Mutating a nanobody against a Streptomyces ANTAR domain-containing protein

The target, an ANTAR domain-containing protein from Streptomyces, was represented by this sequence: MALSGLSGCPSLEPLSVTDLAQDVRRLCAENERLQRALTADAVRNQAVGVLAVLGRVTAEDACRVLREVAQRTGTGLDDLAAGVVRFAQGGDLPDEELGELRRVLDRFTGDARGQEQATTGT

The starting binder was a nanobody of 118 residues: EVQLQASGGGLVQPGGSLRLSCAASGISVFKYTVSWYRQAPGKQREVVATILPLGATDYQDSVEGRFTISRDMAKNTVYLQMNSLKPEDTAVYFCNAERFGNPALDYWGQGTQVTVSS

Co-folded model of the target and the binder:
Amino acid sequence: MALSGLSGCPSLEPLSVTDLAQDVRRLCAENERLQRALTADAVRNQAVGVLAVLGRVTAEDACRVLREVAQRTGTGLDDLAAGVVRFAQGGDLPDEELGELRRVLDRFTGDARGQEQATTGT
Amino acid sequence: EVQLQASGGGLVQPGGSLRLSCAASGISVFKYTVSWYRQAPGKQREVVATILPLGATDYQDSVEGRFTISRDMAKNTVYLQMNSLKPEDTAVYFCNAERFGNPALDYWGQGTQVTVSS
Repeated sequence: MALSGLSGCPSLEPLSVTDLAQDVRRLCAENERLQRALTADAVRNQAVGVLAVLGRVTAEDACRVLREVAQRTGTGLDDLAAGVVRFAQGGDLPDEELGELRRVLDRFTGDARGQEQATTGT
Repeated sequence: EVQLQASGGGLVQPGGSLRLSCAASGISVFKYTVSWYRQAPGKQREVVATILPLGATDYQDSVEGRFTISRDMAKNTVYLQMNSLKPEDTAVYFCNAERFGNPALDYWGQGTQVTVSS
């Protein structure tokens, strides 16, 4: 086993095969957790990019929109982000989430087009 | 079955107004990028106005300030309000609904003729 490649390890006591197997399992699990966190960050950034394009806002404002809509709808941020990316690829996004995205974006752009449609649709 | 029905064309004098309608069925129009295109005789089809799913709009330079694209979600319809019409606006107008160039989600309506003549 090539544990010498893990810099920063303290001194190693003599370990049983069982102890080493436990350490390997723990380190693999932590590695998988960190890889999932990196993937989640990438998906959130992709969603920010999609919203910046679709909403004609800066990436900074799109990031705020994504977080606010997640809060308003009770949707997890990562789930909403994945939904936004799928929507850009042709998938569906629930009407409540799409409507909240539109409403929150309007406050950053001053765009009232959805409100105009509601006013004229009587 | 997805259908887009474009209507509202006609004959109008210069300076007049028309409102085109693109009524959709089989899709929720506010989930698509909807564009109005026009094609004059002997010319290539060109985009005139676009509305994105989240409400942002874009216009061809020659129509900005005169044309307005909008949506009525209750009627599942997209409109093109055309004011201050000029003879060069004479064309067949088409609506298109699409998402990011995905060919499985790219729909066209039949055209409606707009004629502006003195």

The site combined a hydrophobic helical surface, including target Leu54, Phe87, Ala88, Leu98 and Leu105, with exposed loop backbone at Gly90 and Gly91 and the charges of Arg56, Asp92 and Asp95. The nanobody met it mainly through its three binding loops, CDR1, CDR2 and CDR3. Numbering is sequential along each chain and follows no antibody scheme.

All structures and binding changes were computed, and none was measured. Each round mutated the best binder so far, called the incumbent.

Round 1 changed leucine 54 to phenylalanine in CDR2, and predicted affinity was compromised. The leucine had rested against target Leu54, Leu98 and Leu105, and the ring also reached Leu51, Phe87 and Leu101. These wider hydrophobic contacts did not explain the loss, and leucine stayed.

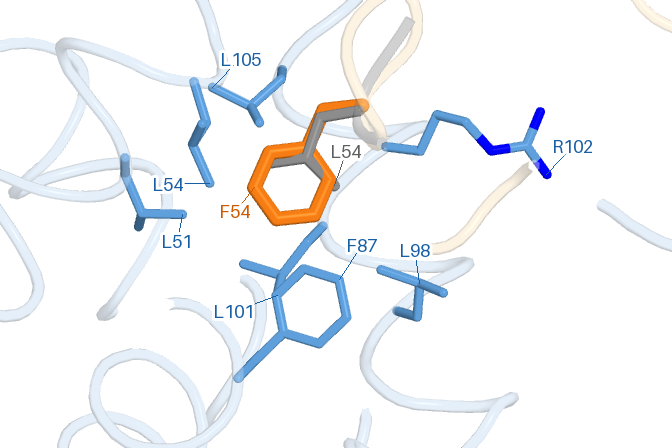
Leucine 54 to phenylalanine, with the old side chain gray, the new one orange, and target residues including Leu54, Phe87 and Leu98 blue. Throughout, dashed lines are the polar contacts of just the one model drawn; the text counts only contacts that most of the models share.

In round 2, with threonine 57 changed to tryptophan, the binder roughly matched the incumbent in predicted binding. This CDR2 threonine had only grazed target Arg113. Tryptophan made a backbone hydrogen bond to target Arg56, but its large ring apparently added little, and it was not kept.

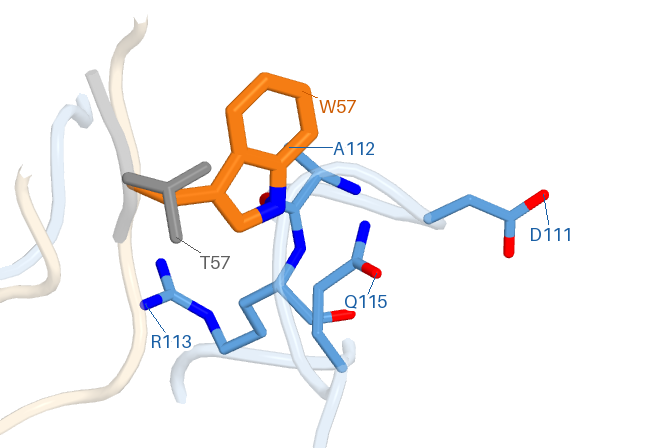
Threonine 57 to tryptophan, with target Asp111, Ala112, Arg113 and Gln115.

The verdict on round 3, leucine 54 to isoleucine, was likely worse binding. The variant could not be placed reliably on the target, so what became of the leucine's three hydrophobic contacts was unclear. The starting design remained the incumbent.

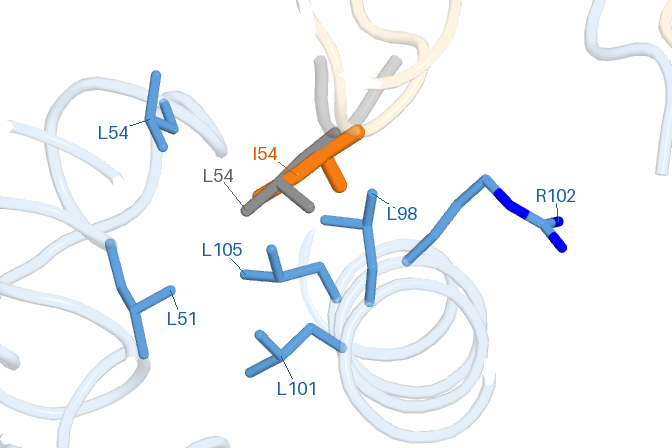
Leucine 54 to isoleucine, with target Leu54, Leu98 and Leu105.

For round 4, phenylalanine 100 to methionine in CDR3, the computed call was greatly improved binding. Both side chains lay against target Leu54 and Ala88. Since the partners were unchanged, the flexible methionine may simply have fitted that surface better than a rigid ring. It was carried forward.

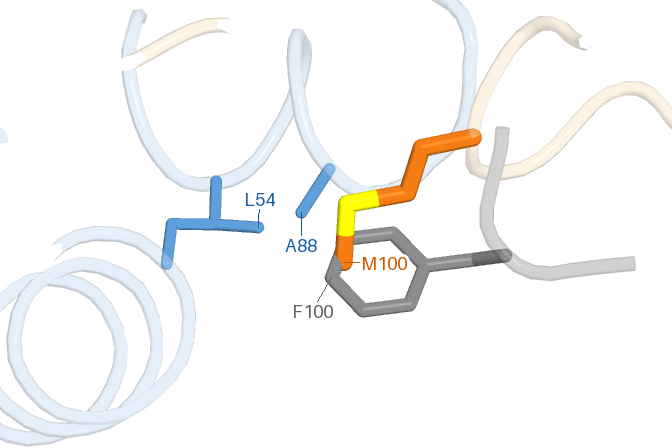
Phenylalanine 100 to methionine, with target Leu54 and Ala88.

Round 5 changed leucine 54 to phenylalanine in the new incumbent. What followed was a large predicted impairment. Here the leucine had touched target Leu54, Leu98, Arg102 and Leu105 and made a backbone hydrogen bond to Arg113. The ring found the same six hydrophobic partners as before but gave up both arginine contacts, which may have added to the cost. Leucine stayed.

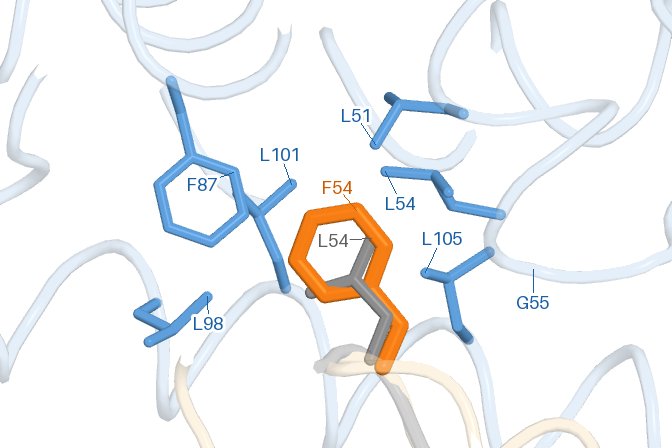
Leucine 54 to phenylalanine, with target Leu51, Leu54, Phe87, Leu98, Leu101 and Leu105.

In round 6, methionine 100 to proline, predicted affinity was reduced. Proline lost the packing against target Leu54 and only brushed Ala88, Gln89 and Gly90. Its short side chain, tied back to the backbone, probably could not cover the patch, and methionine was retained.

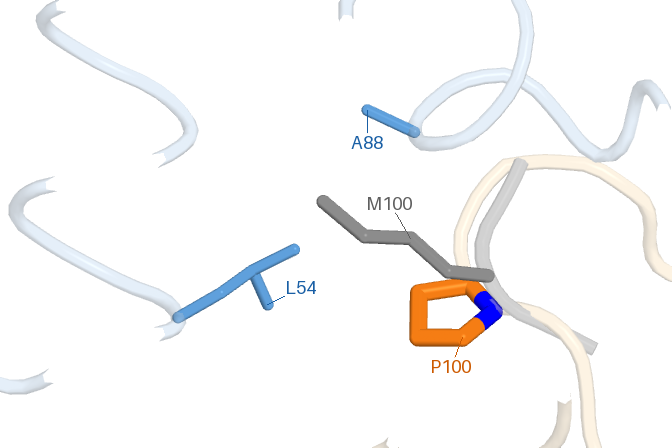
Methionine 100 to proline, with target Leu54 and Ala88.

Round 7 combined lysine 31 to arginine in CDR1 with isoleucine 51 to lysine, leucine 52 to isoleucine and leucine 54 to isoleucine in CDR2. With these in place, the binder was predicted to fall far short of the incumbent. Arg31 kept the salt bridge to target Asp95 but lost Asp92 and Phe87. Position 51 had no steady target contact either way, Ile52 drew back from target Leu54, and Ile54 traded several partners for target Phe87 and Leu101. No one mutation could be blamed, and all were dropped.

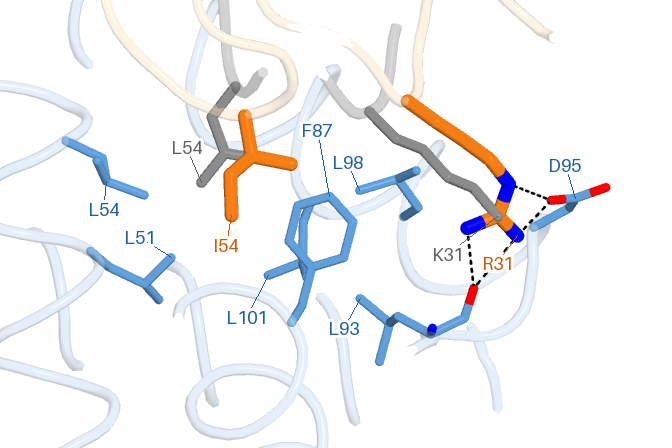
Leucine 54 to isoleucine and lysine 31 to arginine, with target Leu54, Phe87, Asp95 and Leu101.

Round 8 changed leucine 52 to tyrosine, aspartate 58 to tyrosine, arginine 99 to leucine and methionine 100 to valine. In short, much worse binding was expected. Both tyrosines leaned on target Arg56, and Val100 exchanged target Ala88 for Val53. Leu99, lacking a polar tip, lost the arginine's hydrogen bonds to the backbone of target Phe87 and Gly91. The whole binder shifted, and its Lys31 parted from target Asp95. The causes could not be separated, and the set was discarded.

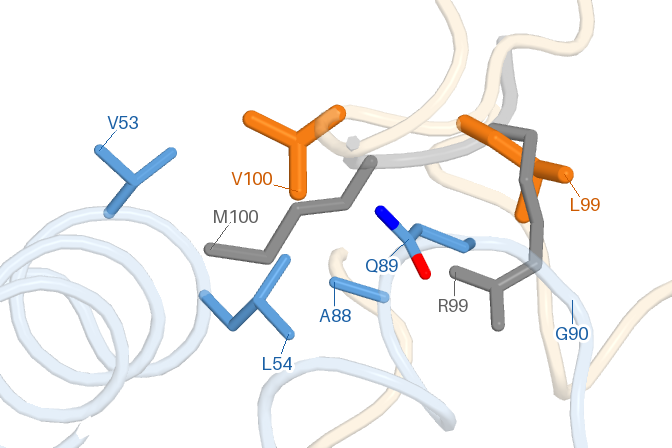
Methionine 100 to valine and arginine 99 to leucine, with the old binder laid onto the new pose beside target Val53, Leu54, Ala88 and Gly90.

For round 9, arginine 99 to lysine in CDR3, the computed call was essentially unchanged binding. Lysine preserved the hydrogen bonds to the backbone of target Phe87 and Gly91, suggesting that either long, positive donor could serve. Packing against Phe87 disappeared, as did the bond from binder Leu54 to target Arg113, at little apparent cost. Arginine stayed.

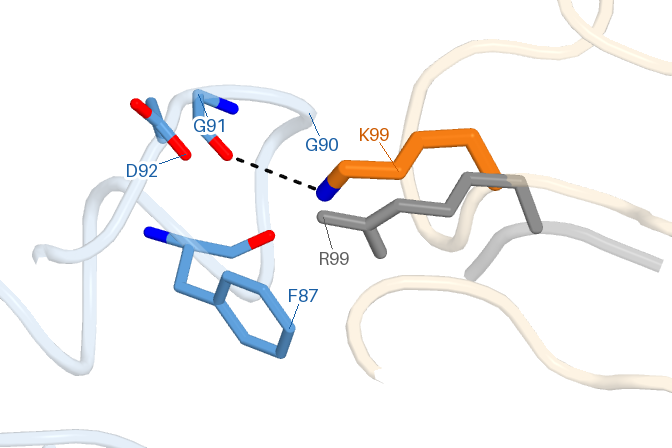
Arginine 99 to lysine, with target Phe87, Gly90, Gly91 and Asp92.

Round 10 changed methionine 100 to lysine, and a predicted impairment followed. Lysine is also long and flexible, yet it held no stable contact with the target. Its charge probably favored water over the nonpolar surface of target Leu54 and Ala88, and it was rejected.

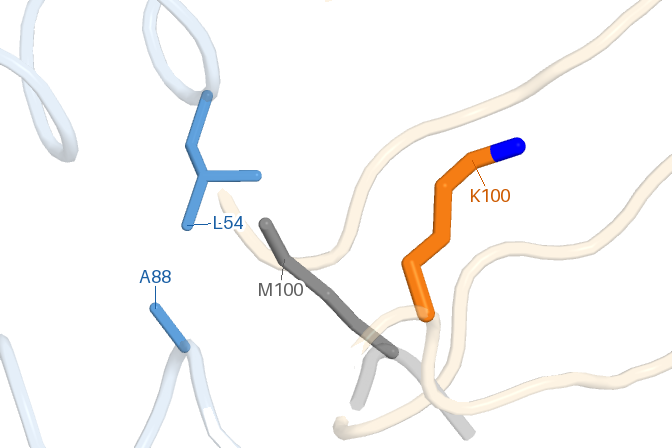
Methionine 100 to lysine, with target Leu54 and Ala88.

In round 11, leucine 52 to asparagine, predicted affinity was improved. Where leucine had packed against target Leu54, the amide formed a hydrogen bond to that residue's backbone. A hydrophobic residue still has a polar main chain, and pairing with it may have been worth more than the packing. Binder Met100 also gained target Phe87, while binder Leu54 lost target Leu98 and Arg102. This design became the incumbent.

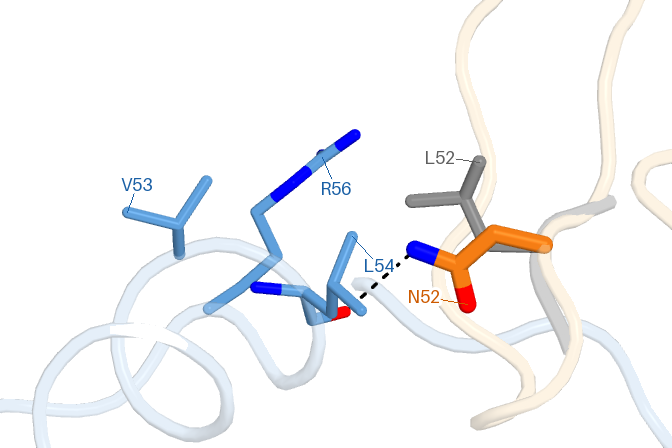
Leucine 52 to asparagine, with target Val53, Leu54 and Arg56.

In round 12, with methionine 100 changed to tryptophan, the binder underperformed the incumbent in predicted binding. The indole still met target Leu54, Phe87 and Ala88, but the main-chain hydrogen bond that Met100 had by now formed with target Gly90 was lost. So was the bond from binder Arg99 to target Phe87. The bulk may have pushed CDR3 out of alignment, and methionine stayed.

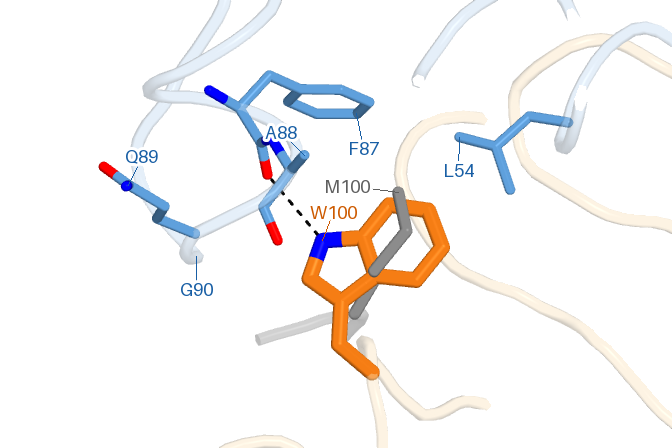
Methionine 100 to tryptophan, with target Leu54, Phe87, Ala88 and Gly90.

The prediction for round 13, lysine 31 to isoleucine, was worse binding. Isoleucine kept the contact with target Phe87 but could neither form salt bridges with Asp92 and Asp95 nor donate a side-chain hydrogen bond to the Leu93 backbone. This acidic edge appeared to need a positive partner, and lysine was retained.

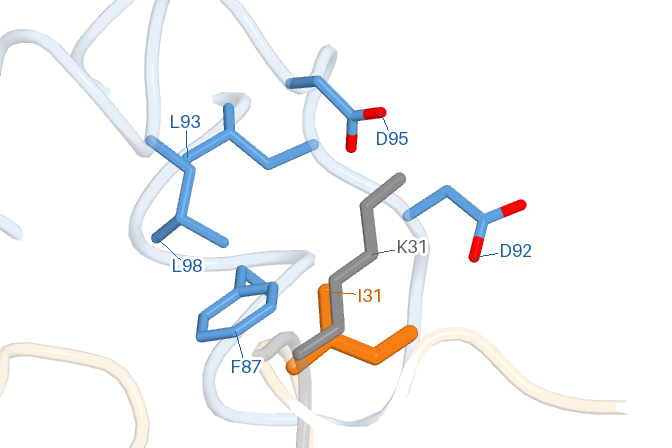
Lysine 31 to isoleucine, with target Phe87, Asp92, Leu93 and Asp95.

Round 14 combined leucine 54 to phenylalanine, glycine 55 to serine, arginine 99 to lysine and methionine 100 to leucine. The computed call was improved binding, and all four were carried forward. Phe54 extended the leucine's contacts with target Leu54 and Leu105 to Leu51, Phe87, Leu98 and Leu101. Ser55 hydrogen-bonded to target Glu116, where glycine had no partner. Lys99 kept only the bond to target Gly91, while Leu100 preserved all the methionine's contacts.

Phenylalanine 54 had twice lost on its own with the same partners, so its new neighbors may have accommodated it, or the other mutations may have outweighed it. None could be credited alone.

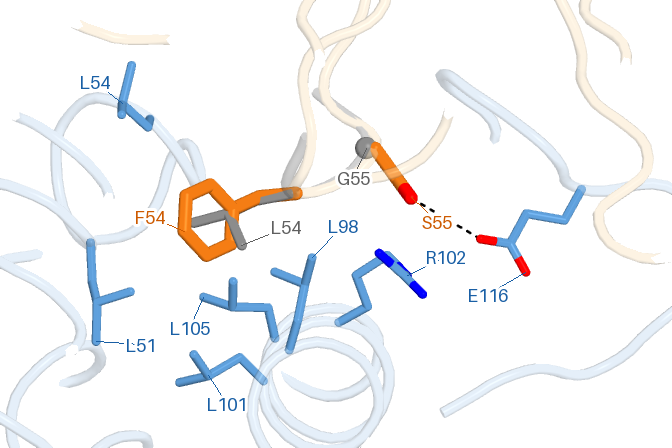
Leucine 54 to phenylalanine and glycine 55 to serine, with target Leu51, Leu54, Leu98, Leu101, Leu105 and Glu116.

Round 15 changed asparagine 52 to leucine, serine 55 to glycine, aspartate 58 to asparagine and lysine 99 to arginine. What followed was a large predicted impairment. The first three removed, respectively, the hydrogen bonds to target Leu54 and Glu116 and the salt bridge to target Arg56. Arg99 regained packing against target Phe87 and Gly90, but the binder moved, and its framework Arg71 lost a salt bridge to target Glu116. The polar contacts of CDR2 had plausibly held the pose together, and the incumbent stood.

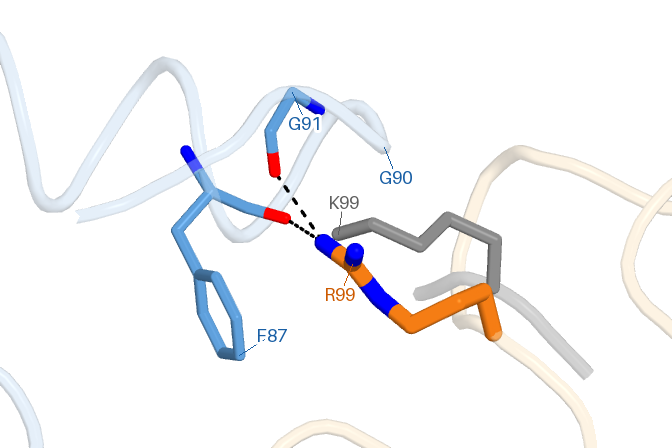
Lysine 99 to arginine, with target Phe87, Gly90 and Gly91.

In round 16, leucine 100 to phenylalanine, predicted affinity was compromised. Like tryptophan, the ring kept target Leu54, Phe87 and Ala88 but lost the main-chain bond to Gly90. Binder Ser55 and Arg71 also let go of target Glu116, suggesting that bulk in CDR3 could disturb other parts of the interface. Leucine stayed.

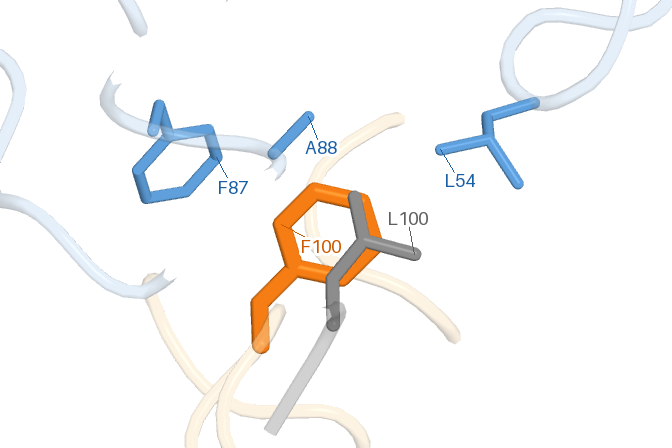
Leucine 100 to phenylalanine, with target Leu54, Phe87 and Ala88.

In round 17, with proline 53 changed to leucine in CDR2, the binder was predicted to trail the incumbent by a wide margin. Leucine retained the packing against target Phe87 and the backbone hydrogen bond to Arg102. Next door, however, binder Phe54 left target Phe87 and picked up Gly55 and Arg102. Proline's rigidity may have kept the loop in shape, and it was retained.

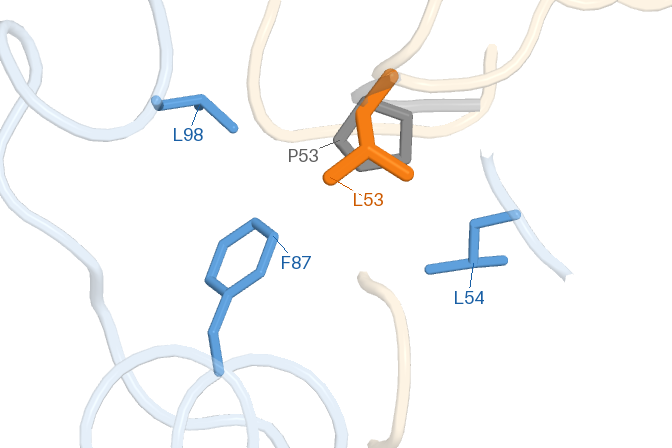
Proline 53 to leucine, with target Leu54, Phe87 and Leu98.

The best design was therefore that of round 14, predicted to bind far better than the start and modelled with a confident interface. It carried leucine 52 to asparagine, leucine 54 to phenylalanine, glycine 55 to serine, arginine 99 to lysine and phenylalanine 100 to leucine.

Its sequence was: EVQLQASGGGLVQPGGSLRLSCAASGISVFKYTVSWYRQAPGKQREVVATINPFSATDYQDSVEGRFTISRDMAKNTVYLQMNSLKPEDTAVYFCNAEKLGNPALDYWGQGTQVTVSS

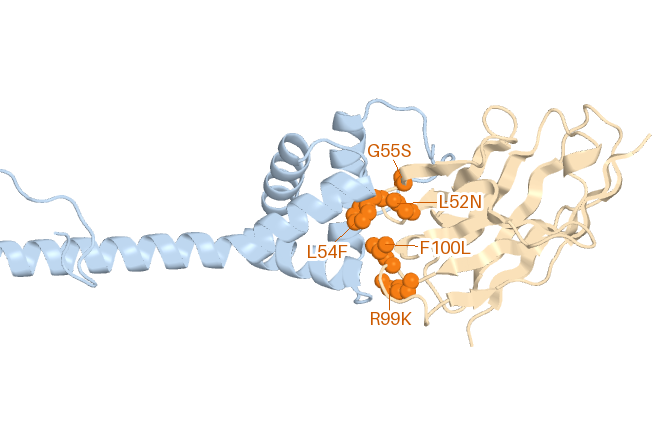
The final complex, with the target pale blue, the binder pale orange and the side chains that differ from the start as orange spheres.

Against this target, the predictions favored hydrophobic packing bordered by well-placed polar contacts. Binder position 100 did best with a medium-sized, nonaromatic side chain, methionine or leucine, against target Leu54, Phe87 and Ala88. Lysine at 31 suited target Asp92 and Asp95, asparagine at 52 suited the backbone of target Leu54, and lysine or arginine at 99 suited that of target Gly91. Binder position 54 met the target's leucine cluster, with phenylalanine succeeding only alongside other mutations. Binder Ser55 and Asp58 paired with target Glu116 and Arg56, though neither was tested alone.

The predictions disfavored aromatic rings, proline or lysine at binder position 100, isoleucine at 54, loss of the charge at 31 and leucine in place of Pro53. They also gave no reliable reward for simply touching more of the target, particularly when hydrogen bonds were lost in exchange.